The binder covers a broad surface of a zinc-binding protein from the Terrabacteria group, where helices and loops present hydrophobic patches among many basic side chains. All structures and outcomes described here are computed, and none rests on a binding measurement.

The target sequence is: MPFVDKTLECRDCHQAFAFTVGEQEFFASKGLVNQPARCSGCRIKNRLIKDGKSLDSSTEVACHECGTITRVPFKPSGARPVYCLTCLQKQRSNL

The starting design, a 93-residue minibinder with four helices, is: SALKRLIEFVDFIIANVDPENVSAEDLDNILISIFKNGAGSSKLREAAFREGQRFVSTMEAAATSPTQRENIRRARERHLRYALLIAADDQND

The two are predicted to dock like this:
């Protein structure tokens, strides 16, 4: 039987989410027999908890150009300046 | 659109990460953040996986140190395992 898109209900947040044909094919290719019980947001949360990782792994850093506090999901090395999205867009072409 | 914002987020990260100095822990946190920013529709989840692959490929191409190239290659392997584990999370429930 070919796969068809399904609408499932998230066990944790109770919101409807799609289980697409592409996802079903990926599950089958990896030998995963069960449908997801959670939307992807809740699955990511549960994986972080299982791994003991912080749900907030961001670092606040001042933009090198304007001084606005921006958040990055890594620890800056200090060898390279960090720029907020607005300043990066200004440094690129002004088209 | 949510897809445009995801692409902008990944471009923002690429512009600010130093491929010669990023740690394995930071690589994992970045890839998880991309998954988190792709939470929502199935199309957005597929895009988040592709964007994570694009990030890792960009870092691998930019890194010159053999140690950093290997570090980034291993992060690509973990990224694939995370995608599998997230998909399989409900298998044990």
């Amino acid at each position: 039987m070919p796969f068809v898109d399904k609408t499932l209900e998230c066990r944790d947040c109770h919101q409807a989410f799609a289980f697409t044909v592409g996802e079903q094919e990926f599950f089958a290719s990896k030998g995963l027999v069960n449908q997801p019980a959670r939307c992807s947001g809740c699955r990511i949360k549960n994986r972080l908890i299982k791994d003991g990782k912080s749900l907030d792994s961001s670092t606040e850093v001042a933009c090198h150009e304007c001084g606005t506090i921006t958040r990055v999901p890594f620890k800056p090395s200090g060898a390279r300046p960090v720029y907020c999205l607005t300043c990066l867009q200004k440094q690129r072409s002004n088209l | 659109s949510a897809l445009k914002r995801l692409i902008e987020f990944v471009d923002f990260i690429i512009a600010n990460v130093d491929p010669e100095n990023v740690s394995a822990e930071d690589l994992d946190n970045i890839l998880i953040s991309i998954f988190k920013n792709g939470a929502g529709s199935s199309k957005l989840r597929e895009a988040a996986f592709r964007e994570g692959q694009r990030f890792v490929s960009t870092m691998e191409a930019a890194a010159t140190s053999p140690t950093q190239r290997e570090n980034i290659r291993r992060a690509r392997e973990r990224h694939l395992r995370y995608a599998l584990l997230i998909a399989a999370d409900d298998q044990n429930d």

Target residues are labeled as such; all others belong to the binder.

## Design 1: positions 33 and 84

When S33→N in helix 2 and L84→Q in helix 4 are modeled, the complex is about as stable as the starting one. N33 rests against target P73, as serine does, while Q84 gives up leucine's packing against target F26 and K30. The binder shifts, and N29 gains a hydrogen bond to the backbone of target P73, which may help offset the lost contacts. Neither replacement is kept.

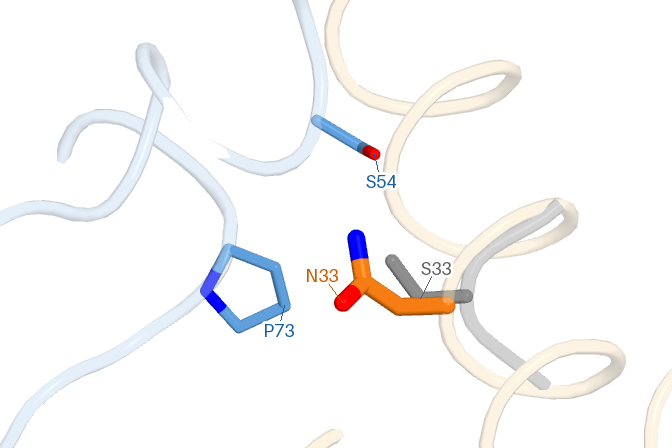
S33→N near target S54 and P73, with the old binder superimposed on the new pose, the old side chain gray, the new one orange and target residues blue. Here and below, any dashes link polar atoms that lie close in one sampled model; only those that persist from model to model count as bonds in the text.

## Design 2: positions 33, 45 and 87

One would expect the variant with S33→W, R45→F and A87→F to bind about as tightly as the starting design. W33 still meets target P73. In helix 3, F45 trades arginine's polar contacts, including a salt bridge to target E23, for packing against target I44, and stays on target S40. In helix 4, F87 keeps target F26, loses target F27 and hydrogen-bonds through its backbone to target R43. Gains and losses may cancel, and the starting design stands.

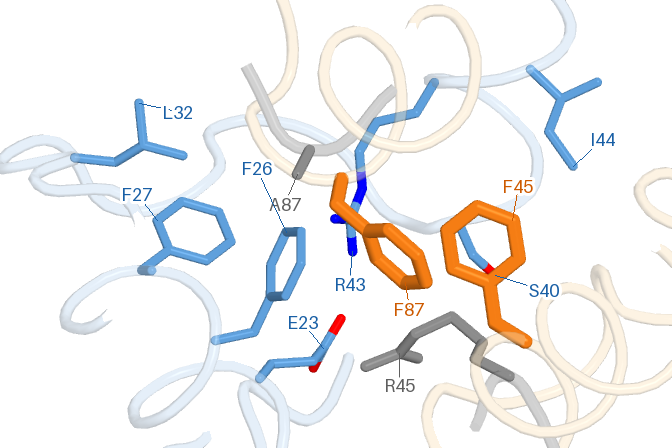
R45→F and A87→F with target E23, F26, F27, S40, R43 and I44.

## Design 3: position 35

After F35→L in helix 2, predicted affinity is about the same. Phenylalanine lies against target I44, whereas the smaller leucine only grazes it, suggesting that this contact contributes little. F35 stays.

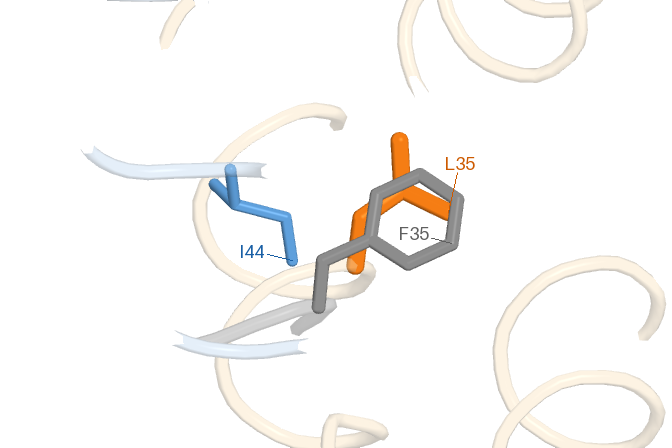
F35→L beside target I44.

## Design 4: positions 22, 46 and 82

Together, V22→L, E46→L and Y82→R make predicted binding stronger. Loop residue 22 gains a light contact with target F74, while residue 46 in helix 3 loses its faint contacts with target G22 and T20. In helix 4, R82 gives up tyrosine's packing against target R47 without finding a steady partner. Elsewhere, the G40 backbone gains a hydrogen bond to target S40. These contacts do not clearly explain the gain, and no single replacement can be credited. All three are carried forward.

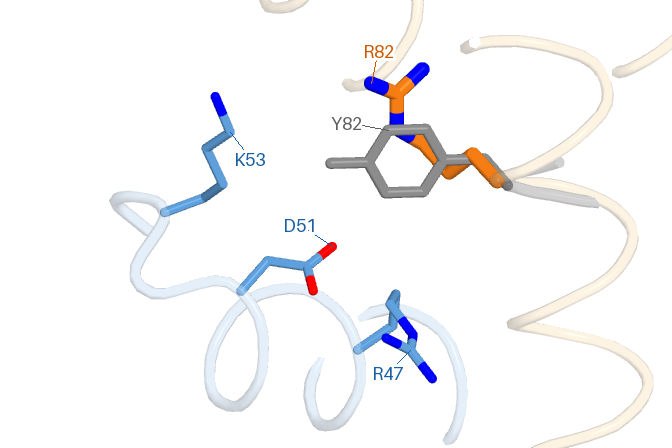
Y82→R with target R47, D51 and K53.

## Design 5: positions 11 and 89

The variant with D11→E and D89→Q is predicted to bind more tightly than the best design so far. In helix 1, a salt bridge to target R92 dwindles to a light touch. In helix 4, Q89 exchanges salt bridges with target R47 and K50 for packing against target R43 and hydrogen bonds to that residue's backbone and to target N46. A longer, neutral amide that can donate hydrogen bonds may suit this site, although its effect is not isolated. Both replacements are kept.

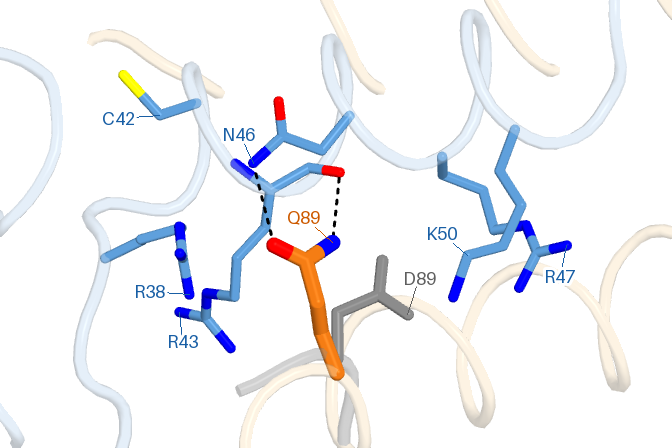
D89→Q with target R43, N46, R47 and K50.

## Design 6: position 80

When L80→E in helix 4 is modeled, the complex is destabilized. Neither side chain holds a contact with the target, so the cause is probably indirect: a charge here may disturb the binder's own packing. L80 stays.

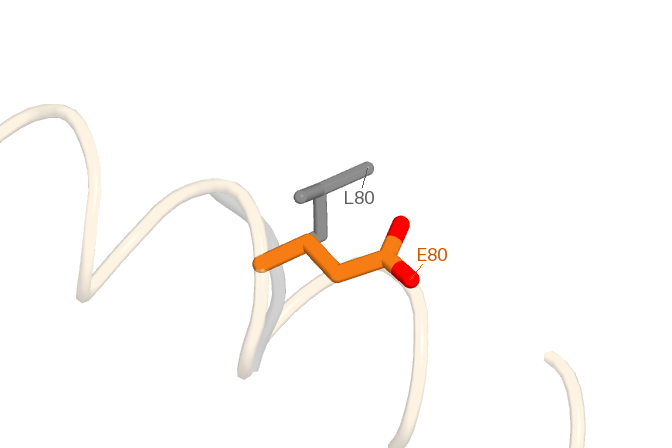
L80→E, with no target residue close enough to draw.

## Design 7: position 39

One would expect the A39→S variant to bind far more weakly than the best design so far. The backbone of loop residue A39 hydrogen-bonds to target S40, whereas serine only brushes target S40 and G41. Q89 also loses its hold on target R43. The added hydroxyl may favor a different loop shape, and alanine is retained.

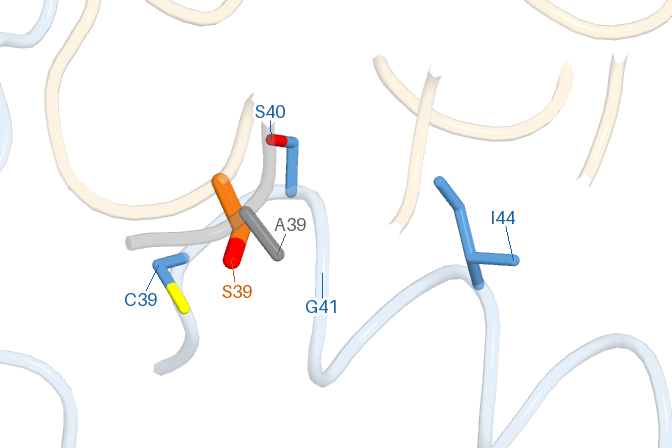
A39→S with target C39, S40, G41 and I44.

## Design 8: positions 22 and 85

After L22→I and L85→H, predicted affinity is much lower. I22 loses a marginal contact with target F74. In helix 4, H85 preserves leucine's packing against target R47 and even adds a hydrogen bond to it, so the contacts do not explain the large drop. Both replacements are discarded.

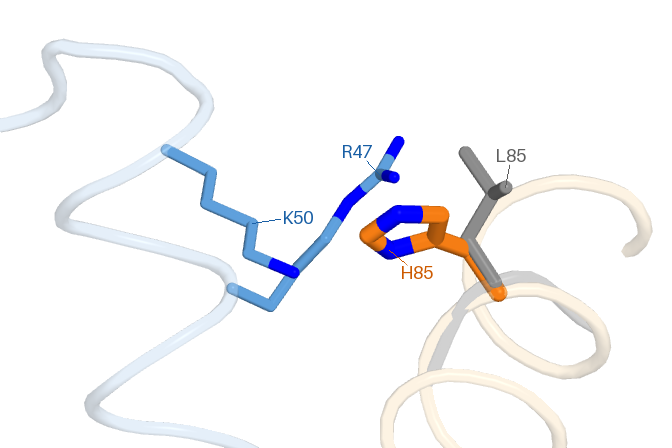
L85→H beside target R47 and K50.

## Design 9: position 91

Q91→H makes predicted binding much weaker. In the binder's tail, glutamine lies against target L32 and N34 and hydrogen-bonds to the backbone of target V33 and N34. Histidine merely skims target N34, and neighboring D90 loses contacts with target P36 and A37. The rigid ring probably cannot reproduce the flexible amide's geometry. Q91 stays.

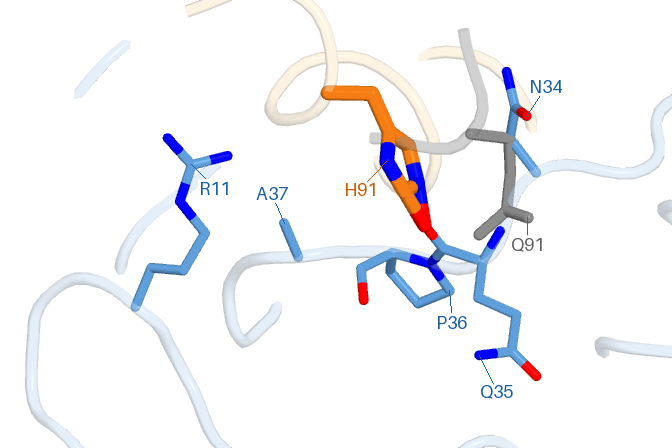
Q91→H with target R11, N34, Q35, P36 and A37, the old binder superimposed on the new pose.

## Design 10: position 36

The K36→L variant is predicted to bind more tightly than the best design so far. Lysine in helix 2 hydrogen-bonds to the backbone of target L55; leucine instead settles against target I44 and L48. Covering these nonpolar side chains, one helical turn apart, plausibly outweighs the lost bond. Hydrogen bonds also appear from A39 to target G41 and from S42 to target E23. L36 is carried forward.

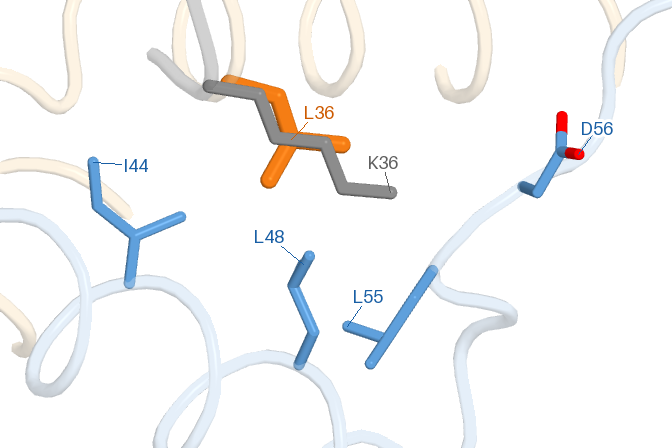
K36→L with target I44, L48, L55 and D56.

## Design 11: position 35

When F35→W is modeled, the stability of the complex is essentially unaffected. Both rings rest on target I44. Together with the leucine result, this suggests that the position tolerates hydrophobic side chains of different sizes. F35 remains.

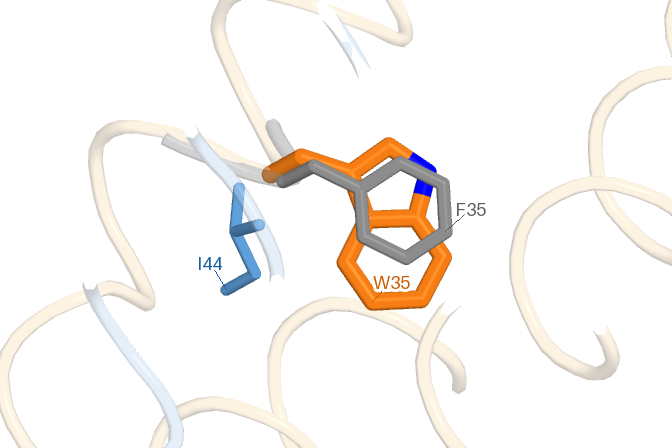
F35→W beside target I44.

## Design 12: position 85

One would expect the L85→W variant to bind far more weakly than the best design so far. Tryptophan meets target R47 just as leucine does, but the hydrogen bonds gained by A39 and S42 vanish, as does a salt bridge from D28 to target K53. The bulky ring may disturb how the binder sits. L85 stays.

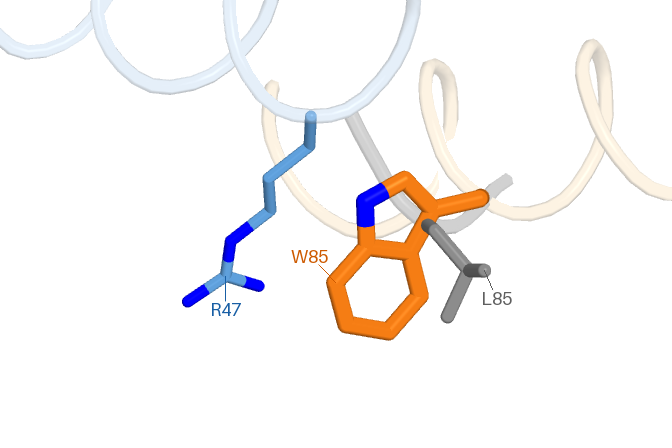
L85→W beside target R47.

## Design 13: position 82

After R82→T, computed affinity is much lower. Although R82 lacks a steady partner in design 4, in the best design so far it forms a salt bridge with target D51, despite the like charge of target K53 nearby. Short, neutral threonine makes no lasting target contact, and losing the bridge probably contributes to the drop. R82 is retained.

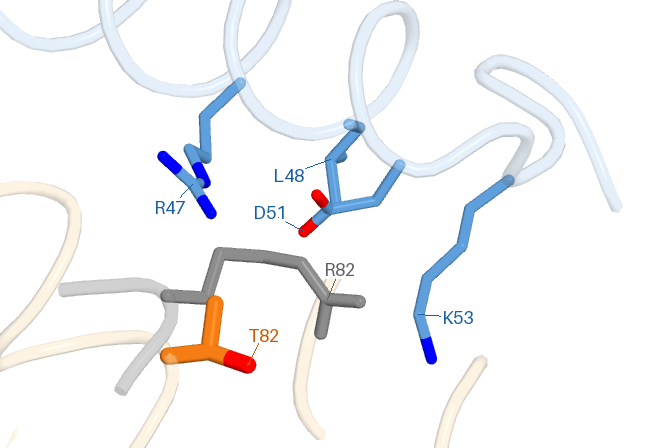
R82→T with target R47, L48, D51 and K53.

## Design 14: positions 36, 82 and 89

Combining L36→K, R82→T and Q89→D makes predicted binding much weaker. K36 leaves target I44 and L48 for the backbone of target L55, T82 loses target D51, and D89 trades packing against target R43 for salt bridges to target R47 and K50. Since R82→T alone causes a large drop, the share of the two reversions is uncertain. None is kept.

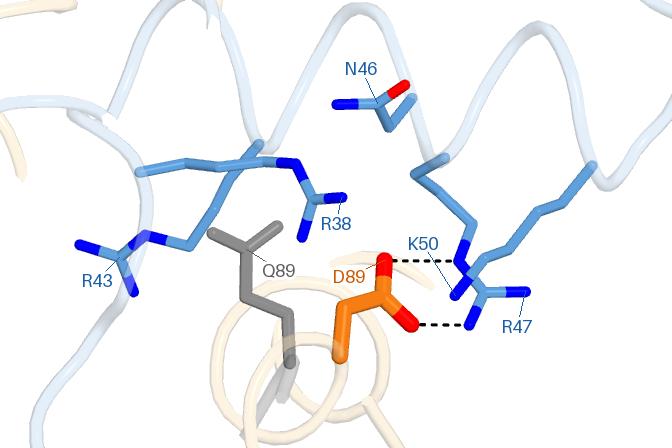
Q89→D with target R38, R43, N46, R47 and K50.

## Design 15: positions 9 and 85

The variant with F9→Y and L85→M is predicted to bind less tightly than the best design so far. Residue 9 in helix 1 still only grazes target P73, and residue 85 still lies against target R47. The salt bridge from R82 to target D51 disappears, which may matter, but neither replacement can be singled out. Both are dropped.

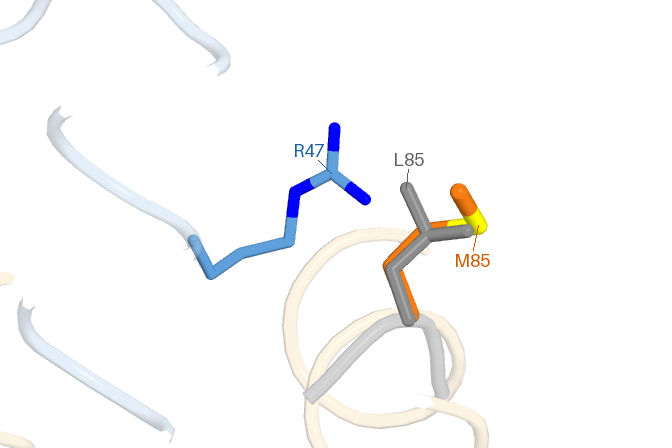
L85→M beside target R47.

## Design 16: position 45

When R45→F is modeled alone, the complex is stabilized. Arginine forms a salt bridge with target E23, hydrogen-bonds to target S40 and touches target I44, but sits near the positive charge of target R43. Phenylalanine simply rests on target S40, while L46 gains packing against target G22 and F26, and L36 against target L55. Relief of repulsion and better neighboring packing may explain the gain. In design 2, the accompanying replacements or the different background may mask this benefit. F45 is kept.

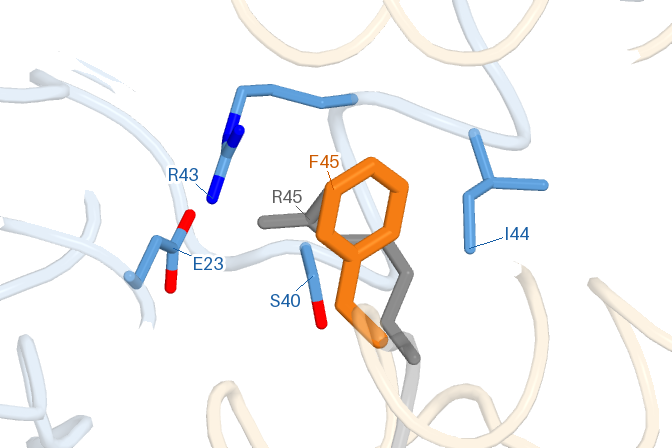
R45→F with target E23, S40, R43 and I44.

## What the target wants

Design 16 is the best overall, with far stronger predicted binding than the start and a confidently modeled interface. It carries D11→E, V22→L, K36→L, R45→F, E46→L, Y82→R and D89→Q.

Its sequence is: SALKRLIEFVEFIIANVDPENLSAEDLDNILISIFLNGAGSSKLFLAAFREGQRFVSTMEAAATSPTQRENIRRARERHLRRALLIAAQDQND

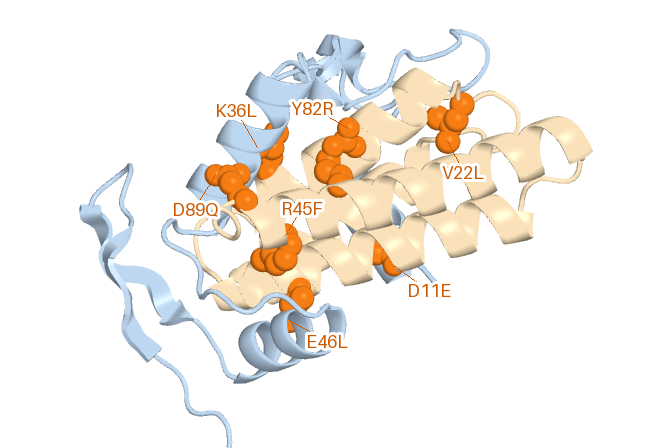
The final complex, with the target pale blue, the binder pale orange and side chains that differ from the start as orange spheres.

The predictions favor hydrophobic side chains facing the target's helices: leucine at 36 against target I44, L48 and L55, and phenylalanine at 45 against target S40, with L46 packing alongside. They also favor long polar side chains with specific partners: arginine at 82 for target D51, glutamine at 91 for the backbone of target V33 and N34 and, less certainly, glutamine at 89 for target R43 and N46. F12, I13, V17 and I30 cover target V72 to F74, and D90 and D93 pair with target R38 and R11, although no replacement tests these positions.

Position 35 accepts leucine, phenylalanine or tryptophan about equally. The predictions argue against serine at 39, glutamate at 80, threonine at 82 and histidine at 91. They also favor keeping leucine at 85, where every design with an alternative fares worse, though only tryptophan is tested alone.